# Design review of a minibinder against a Spirosoma VRR-NUC domain-containing protein

The target was a VRR-NUC domain-containing protein from Spirosoma, or possibly one domain of it.

Target sequence: MPDLITADQFQALNKKKPAKGNPEHDLQCQVVSDFDRDYPDYEGLLYAIPNGAKLPFKNVTNKKTGKVSRYCPEALKLKAEGLRPGVPDLCLPVPKGRYHGLYVEMKYGDNKPTAEQNYWMQRLTKLGYCCRVCYTRAEAKHIFKTYLSL

Starting binder: NDEDEDELEYFEYLMRQLERSGEGRDILRQMQRIRAEYYRAVREAMRRNGGQISRRRLREIQALRLEQLQRVYDANMIQIFDIRARMAQ

Here is the predicted structure of the unmutated complex.
Amino acid sequence: MPDLITADQFQALNKKKPAKGNPEHDLQCQVVSDFDRDYPDYEGLLYAIPNGAKLPFKNVTNKKTGKVSRYCPEALKLKAEGLRPGVPDLCLPVPKGRYHGLYVEMKYGDNKPTAEQNYWMQRLTKLGYCCRVCYTRAEAKHIFKTYLSL
Amino acid sequence: NDEDEDELEYFEYLMRQLERSGEGRDILRQMQRIRAEYYRAVREAMRRNGGQISRRRLREIQALRLEQLQRVYDANMIQIFDIRARMAQ
Repeated sequence: MPDLITADQFQALNKKKPAKGNPEHDLQCQVVSDFDRDYPDYEGLLYAIPNGAKLPFKNVTNKKTGKVSRYCPEALKLKAEGLRPGVPDLCLPVPKGRYHGLYVEMKYGDNKPTAEQNYWMQRLTKLGYCCRVCYTRAEAKHIFKTYLSL
Repeated sequence: NDEDEDELEYFEYLMRQLERSGEGRDILRQMQRIRAEYYRAVREAMRRNGGQISRRRLREIQALRLEQLQRVYDANMIQIFDIRARMAQ
């Protein structure tokens, strides 16, 4: 690596790199790992809520109508067990200030919360929970730092 | 390092959000001043060294920028937290 950087090389260092792979999953993994490292007294208390984003649906065709329906046997079991589509991805059940706990919805890039996700966040907010949407690893660190200081 | 780059990316993202929201204008102005000071310091270091800057010197100037940004953030973190909540809705 060169010890000296030209003006052109400096400008190249300032370019934003595009994301690759499954960036929202990778982001969530980093966020959880960083939290346990940064807050060892709260290790394990930031936990994921299964919400069904990766269920293995199968296509089933009605032979009389030709209508295609999507089925996932695992979804019926999980829903019976209490899985709720649209519930935020992460929960920190540590009360701070006026809040009973914190829910975090993970997003990447330009992705916005769905209507179902907004419904759940509004419902949880009315019940006295703090809800935040998080797009980056650094944003997560700032969310937790601020929340835990309330 | 990678954590420093992530922090700078977040602060640049935060500045864009504050600008779009119209809220936290004093916070935005302070962060913009820190960014301008950073680029001025890099340009001056290059001017004094034949158009080049050492990686060590660049890291030193960058570390000062991050320290200053963090101080502004810490002094305003509740306000930023509330602004960000309103923008997510």

All structures and binding changes described here were predicted by a computational model, and none was measured.

## Y73→W

The first variant enlarged Y73, in the binder's third helix, to tryptophan. The starting design had no reliable placement on the target, so the tyrosine's partners were unknown. The edit was predicted to diminish binding. The variant could not be placed either, leaving no contacts to explain the result, and the starting design remained the template for further edits.

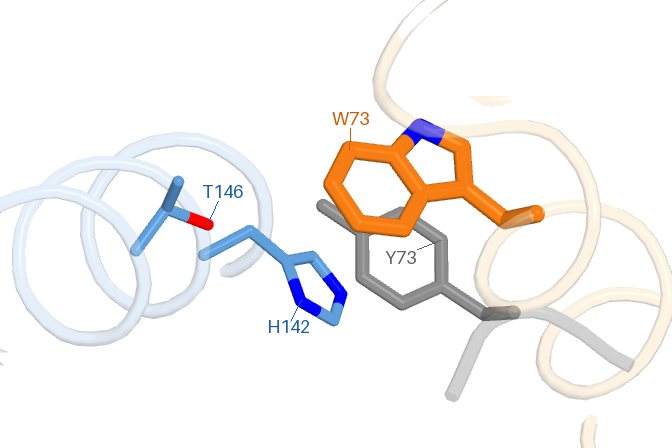
Y73→W near target H142 and T146, with the old side chain in gray, the new one in orange and target residues in blue. The close-ups each come from a single predicted structure, whose polar contacts are dashed; some don't hold up in repeat predictions, and the text doesn't count them.

## E9→S/Y10→F/F11→Q

Three consecutive residues of the binder's first helix changed together, none with known contacts. This variant scored below the template and was dropped. Its position on the target was still uncertain, and the loss could not be assigned to any one edit.

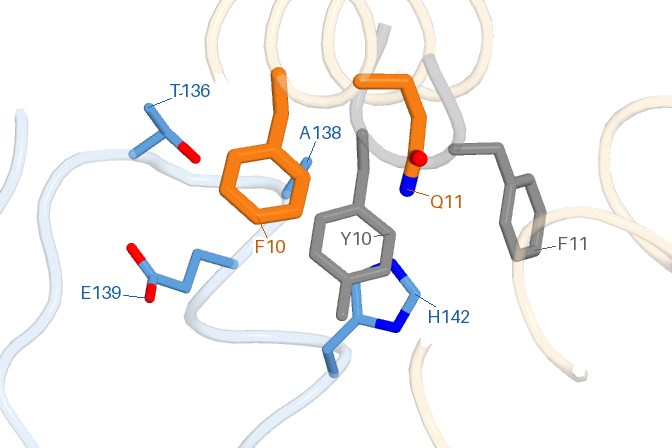
Y10→F and F11→Q with target T136, A138, E139 and H142.

## A85→G

This edit removed the methyl group of A85, a third-helix residue whose partners were likewise unknown. It was predicted to boost binding, and the variant became the template. The binder now had a defined placement, with G85 just grazing target R132. Glycine usually costs helix stability, so the gain may have reflected a close approach that left little room for a side chain.

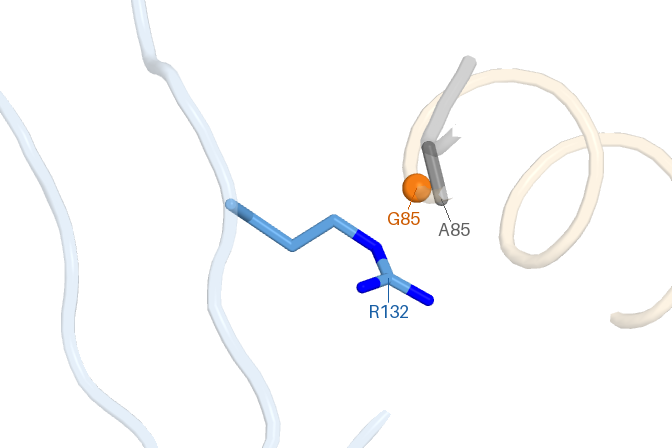
A85→G beside target R132.

## E7→A/S54→R/F81→Y

In the template, first-helix E7 hydrogen-bonded to target H142, and loop residue S54 lay against target P2. Third-helix F81 sat among target C130, R132, I143, T146 and Y147, with a backbone hydrogen bond to R132. Changing all three was predicted to be severely damaging, and the template was kept. The variant lost its defined placement. Burying a tyrosine hydroxyl at position 81 could have been costly, but the other edits may have contributed.

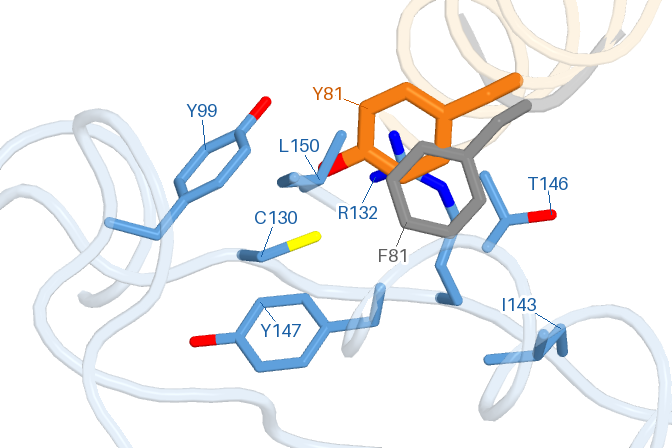
F81→Y, with the variant overlaid on the template's pose, among target C130, R132, I143, T146 and Y147.

## Y13→K

Lysine replaced Y13, a first-helix residue that rested against target Y135. Predicted binding was essentially unchanged, and the edit was not adopted. K13 still lay against Y135, perhaps using its long aliphatic stem in place of the ring. Elsewhere, binder Y73 gained a hydrogen bond to the backbone of target H142 and binder R84 packed against target E139, while binder A88 left target V133.

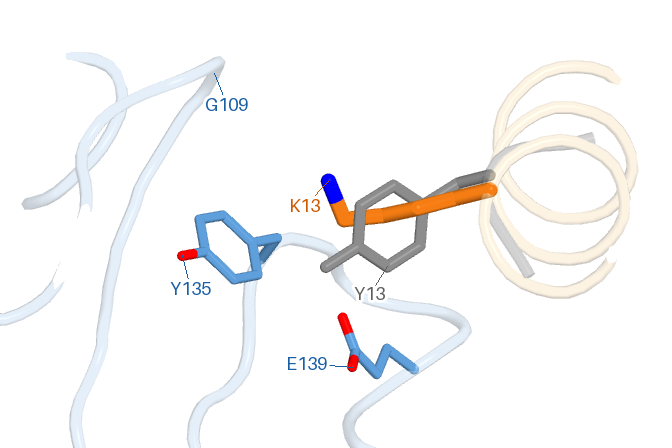
Y13→K with target G109, Y135 and E139.

## Y73→W with G85 present

Tryptophan was tried again at position 73, where the template's tyrosine now leaned on target H142. The variant scored far above the template and replaced it. W73 reached both H142 and K145 of the target, although binder A88 lost touch with target V133. The larger indole probably covered the histidine and the lysine's stem more fully. Since the same edit had scored below the starting design, its value seemed to depend on the placement that came with G85.

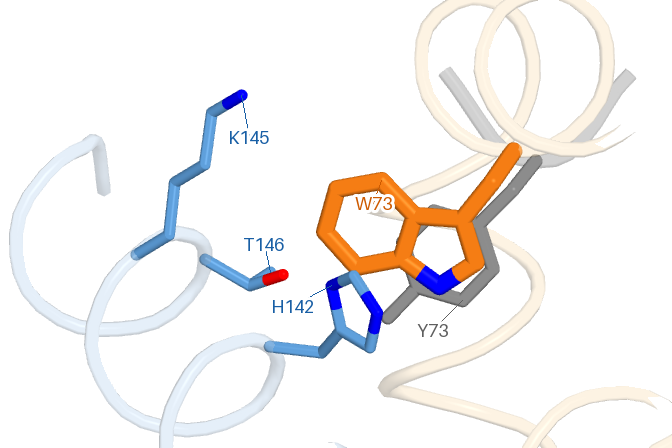
Y73→W with target H142, K145 and T146.

## D74→Y

The neighboring binder residue, D74, formed a salt bridge with target K145. Exchanging it for tyrosine was predicted to be tolerated, without a gain, and the template stood. Y74 only brushed K145, and binder R55 lost its hydrogen bond to the backbone of target P2. The salt bridge apparently added little, as is common when water competes for both charges.

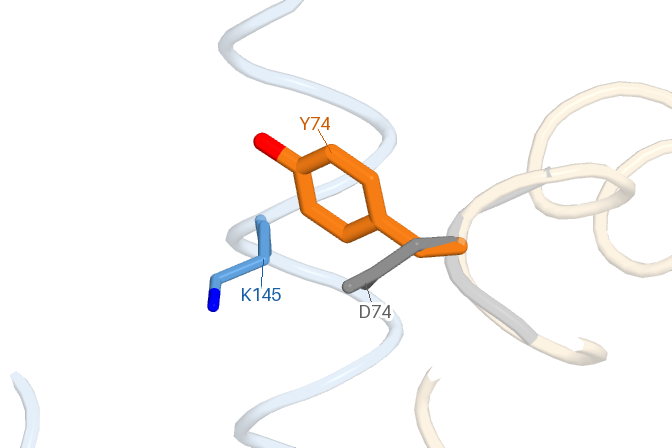
D74→Y beside target K145.

## F81→L

Leucine replaced binder F81, whose ring was surrounded by target C130, R132, I143, T146 and Y147. This edit was predicted to diminish binding sharply and was discarded. The binder could no longer be placed with confidence. Leucine is hydrophobic but smaller and branched, which suggested that the site needed the size or flat shape of the ring.

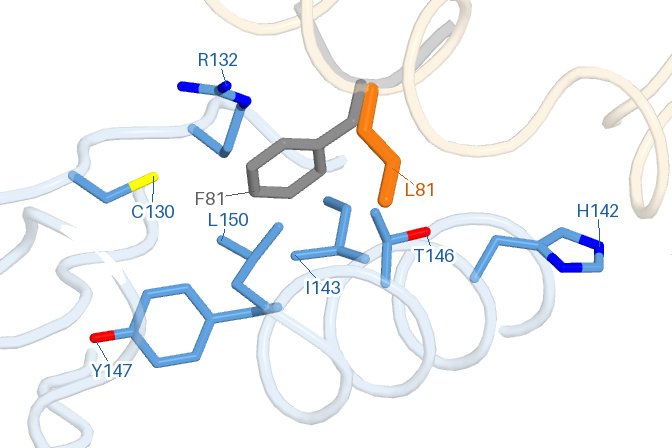
F81→L, with the variant overlaid on the template's pose, among target C130, R132, I143, T146 and Y147.

## G51→P/Q52→V/Q70→R

Two edits fell in a binder loop, where G51 skimmed target I5, T6 and A7, and Q52 lay along target L4, I5 and T6. The other changed third-helix Q70, which grazed target H142. The variant scored about level with the template and was not retained.

P51 made a backbone-to-backbone hydrogen bond with target A7, V52 kept the glutamine's partners, and R70 had no lasting contact. Binder E7 lost its hydrogen bond to target H142, and binder M77 left target K145. Gains and losses may have canceled.

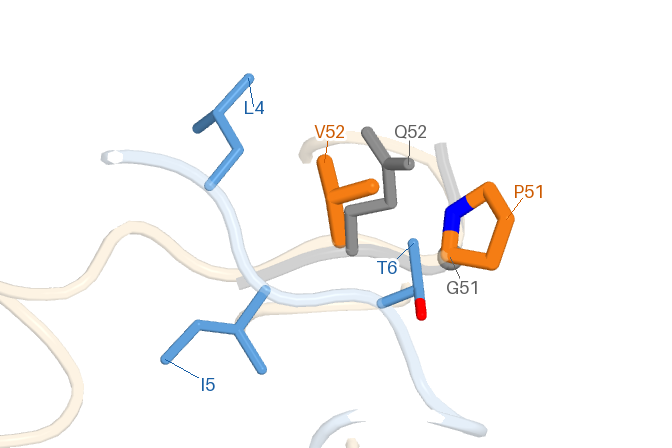
G51→P and Q52→V with target L4, I5 and T6.

## E7→I/Y10→F/F11→L

On the binder's first helix, E7 hydrogen-bonded to target H142, Y10 rested on target A138, E139 and H142, and F11 lightly touched H142. Together the three edits were predicted to be highly damaging, and none was kept.

I7 only brushed target A138, F10 kept the tyrosine's partners, and L11 made no steady contact. New packing of binder I80 on target H142 and binder A88 on target V133 did not compensate. Losing polar groups around H142 was a plausible cause, though no edit was isolated.

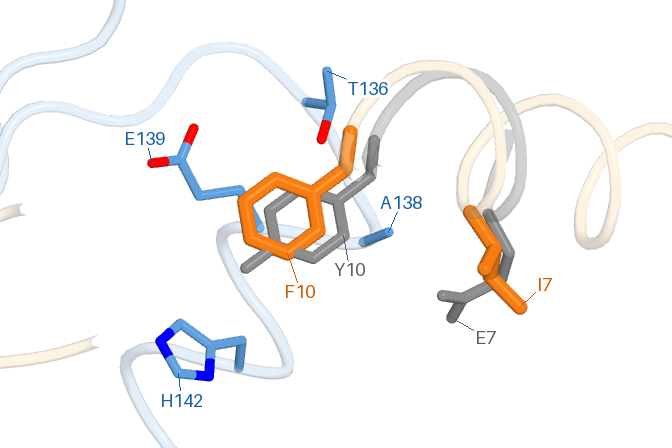
E7→I and Y10→F with target T136, A138, E139 and H142.

## Y13→K with W73 present

Lysine again replaced binder Y13, which still rested on target Y135. This time the variant scored below the template and was set aside. K13 merely grazed target G109 and Y135. Binder E7 gained packing on target A138, but binder M77 lost target K145 and T146. With W73 present, the lysine seemed less able to stand in for the ring.

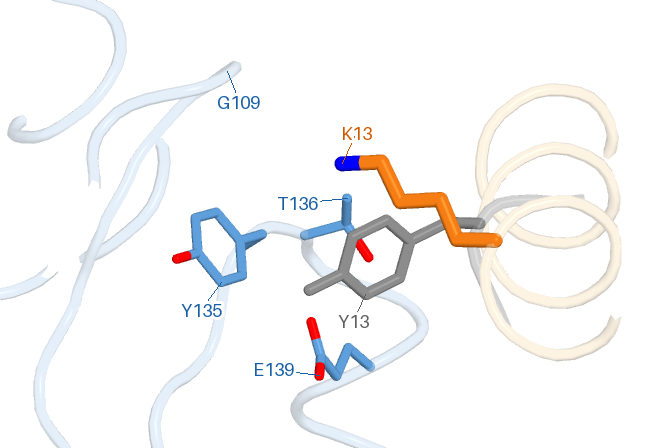
Y13→K with target G109, Y135, T136 and E139.

## E7→Y

Binder E7, the hydrogen-bond partner of target H142, became tyrosine. The edit was predicted to diminish binding, so glutamate stayed. Y7 packed against target A138 and H142 without the hydrogen bond, and binder M77 again lost target K145 and T146. Added bulk was apparently a poor substitute for the polar contact.

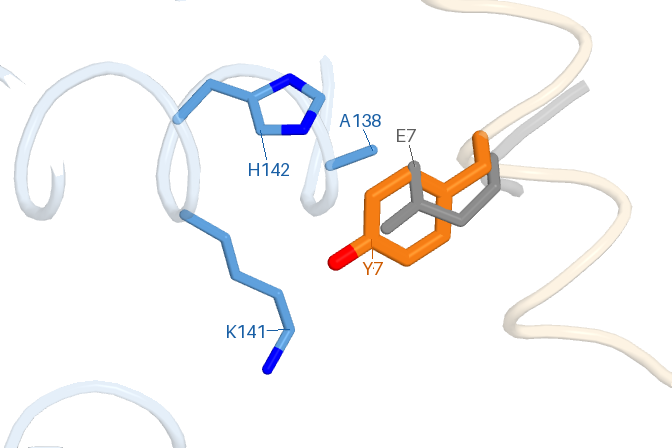
E7→Y with target A138, K141 and H142.

## E7→D

Aspartate kept the charge of binder E7 but shortened the side chain that reached target H142. The change was predicted to be damaging and was rejected. D7 lost the hydrogen bond and only skimmed target A138. Charge alone therefore seemed insufficient, with glutamate's extra methylene probably supplying the necessary reach.

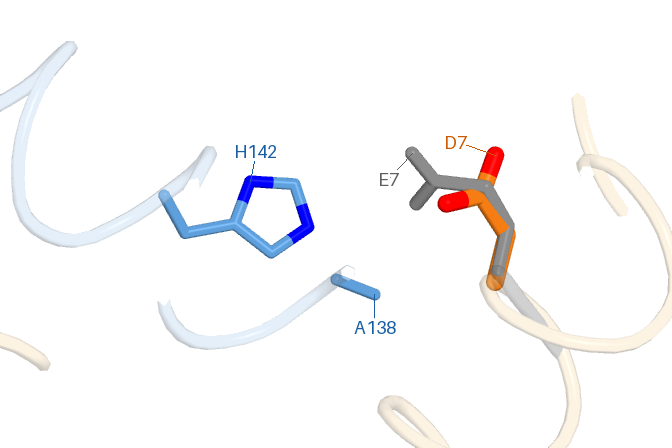
E7→D with target A138 and H142.

## F81→M

Methionine took the place of binder F81 amid target C130, R132, I143, T146 and Y147. The variant scored far below the template and was abandoned. As with leucine, no reliable placement remained. A flexible hydrophobic chain presumably could not fill the site as a rigid phenyl ring did.

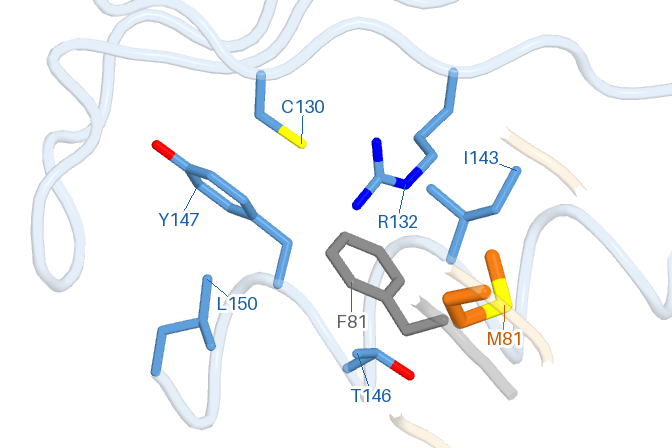
F81→M with target C130, R132, I143, T146, Y147 and L150.

## E5→Q/Y13→W/Q52→H

Binder E5, in the first helix, had no lasting target contact, while Y13 lay on target Y135 and Q52 ran along target L4, I5 and T6. The combination was predicted to diminish binding, leaving the template unchanged.

Q5 remained free, W13 kept the contact with Y135, and H52 retained only L4. Binder A88 gained target V133, while binder M77 lost target K145. Reduced loop packing may have mattered, but could not be separated from the other changes.

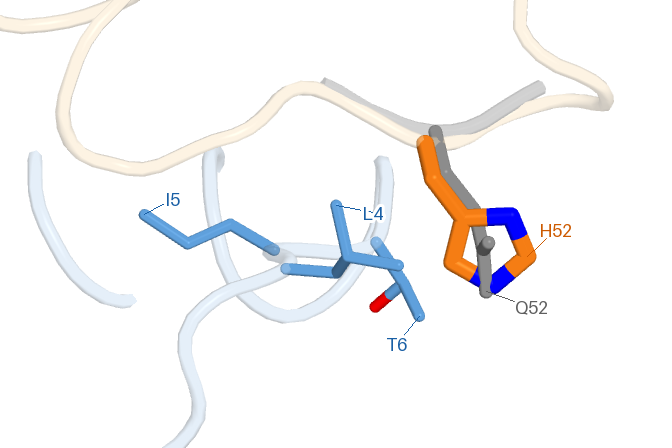
Q52→H with target L4, I5 and T6.

## Y13→K/D74→Y/R84→L

Before these edits, binder Y13 rested on target Y135, and third-helix D74 and R84 formed salt bridges with target K145 and E139, respectively. The set was predicted to be advantageous, and the variant became the template.

K13 now packed against E139 and formed a salt bridge with it, Y74 lay on K145, and L84 had no steady partner. Binder I78 gained target L150, while binder M77 lost target K145. On the same template, Y13→K alone had scored lower and D74→Y alone about level. Removing R84 may have freed E139 to pair with K13, although R84→L was never tested by itself.

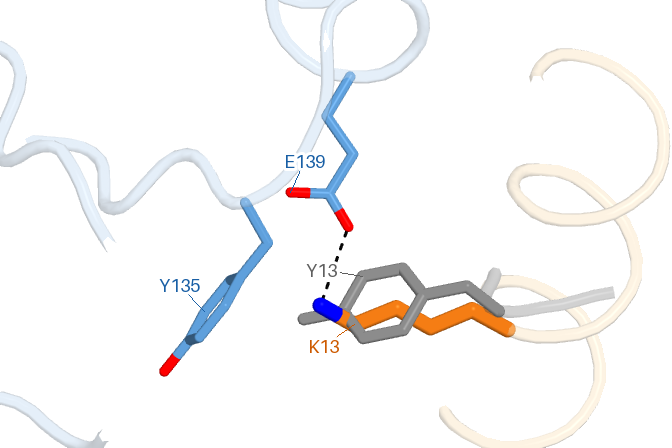
Y13→K with target Y135 and E139.

## Q79→E

This edit put a negative charge on third-helix Q79, which had no persistent contact with the target. It was predicted to leave binding about the same and was not carried forward. E79 also stayed clear of the target, which probably explained the tolerance. A salt bridge appeared between binder E5 and target K17 without evident benefit.

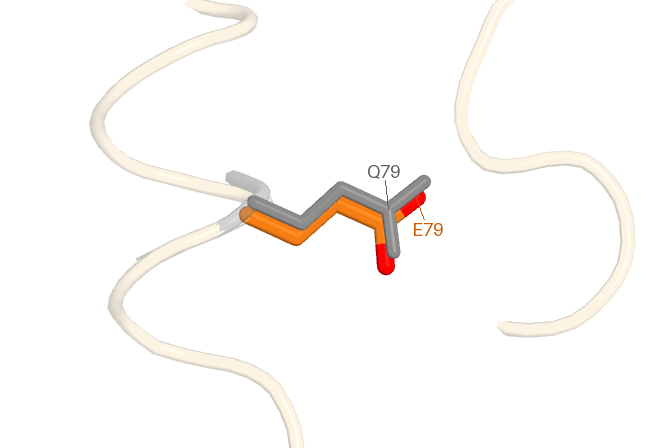
Q79→E, with no target residue near enough to be drawn.

## N1→S/R65→Y/Q70→N

Neither N1, at the binder's tip, nor third-helix R65 steadily touched the target, and Q70 only brushed target H142. The variant scored on a par with the template, which was retained. S1 and Y65 stayed unengaged and N70 still grazed H142, consistent with peripheral positions. Binder E7 lost its hydrogen bond to target H142, so that bond alone did not appear decisive.

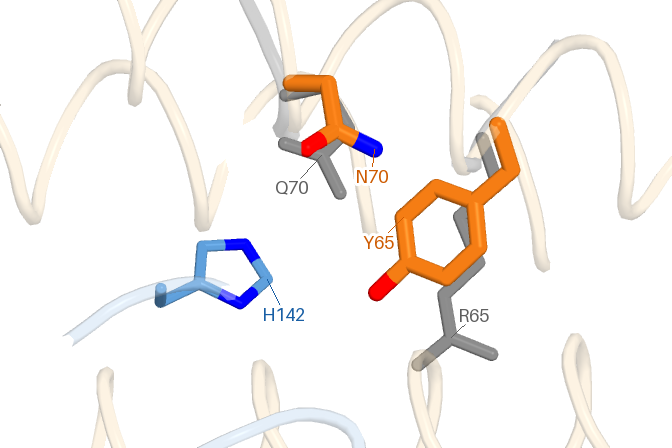
R65→Y and Q70→N with target H142.

## G85→S

Serine added a small polar side chain at binder G85, which just touched target R132. The edit was predicted to diminish binding greatly, and glycine was kept. S85 grazed target Y99 instead. Binder F81 lost its backbone hydrogen bond to R132 and picked up target Y99 and L150. Binder Y10 and I78 lost target A138 and L150, respectively, while binder R55 gained target M1. Even a small side chain seemed to shift the helix, in keeping with alanine's poorer showing here.

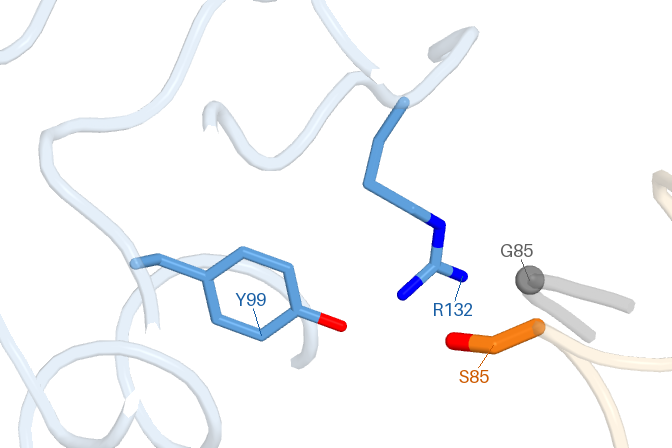
G85→S with target Y99 and R132.

## Y13→K/Y73→W/D74→Y/R84→L/A85→G

The best design carried these five edits, scored far above the start and had a confidently predicted interface.

Final binder: NDEDEDELEYFEKLMRQLERSGEGRDILRQMQRIRAEYYRAVREAMRRNGGQISRRRLREIQALRLEQLQRVWYANMIQIFDILGRMAQ

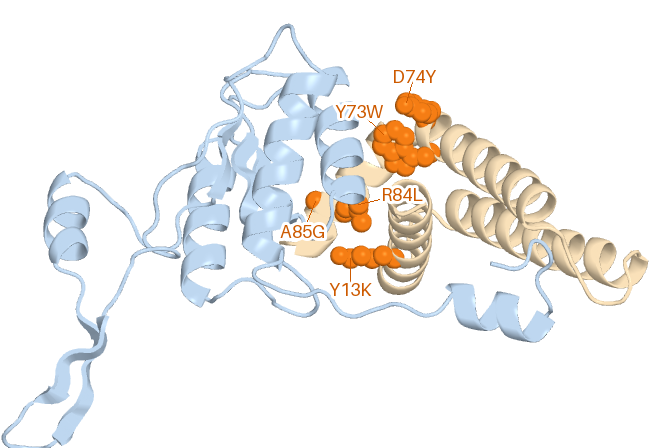
The whole final complex, with the target in pale blue, the binder in pale orange and side chains that differ from the start as orange spheres.

## What the predictions favored

The largest single-edit effects lay on the binder's third helix. The predictions favored phenylalanine at 81, set among target C130, R132, I143, T146 and Y147, and glycine one turn away at 85. With that glycine present, they favored tryptophan at 73, across target H142 and K145. Binder Y74, M77 and I78 extended this face over target K145, T146 and L150.

On the first helix, glutamate was preferred at 7, reaching target H142, while Y10 covered target A138, E139 and H142. Lysine at 13 paired with target E139 but was favored only alongside Y74 and L84. Binder E9 formed a salt bridge with target K16.

The target's N-terminal segment was held by backbone hydrogen bonds from binder I53 and R55 and by packing from Q52. Binder Y38, Y39, V42, M46 and L58 gathered around target F10, but this hydrophobic cluster was never edited, so its role rested on the modelled structure alone.

The predictions argued against non-aromatic replacements at 81, even small side chains at 85, and shorter or bulkier residues at 7. Tyrosine at 81 and changes at 10 and 11 were also suspect, though tried only in combinations. Edits at the periphery brought no predicted gain, whereas two interface edits that had scored lower in one setting, Y73→W and Y13→K, were favored once other residues had changed.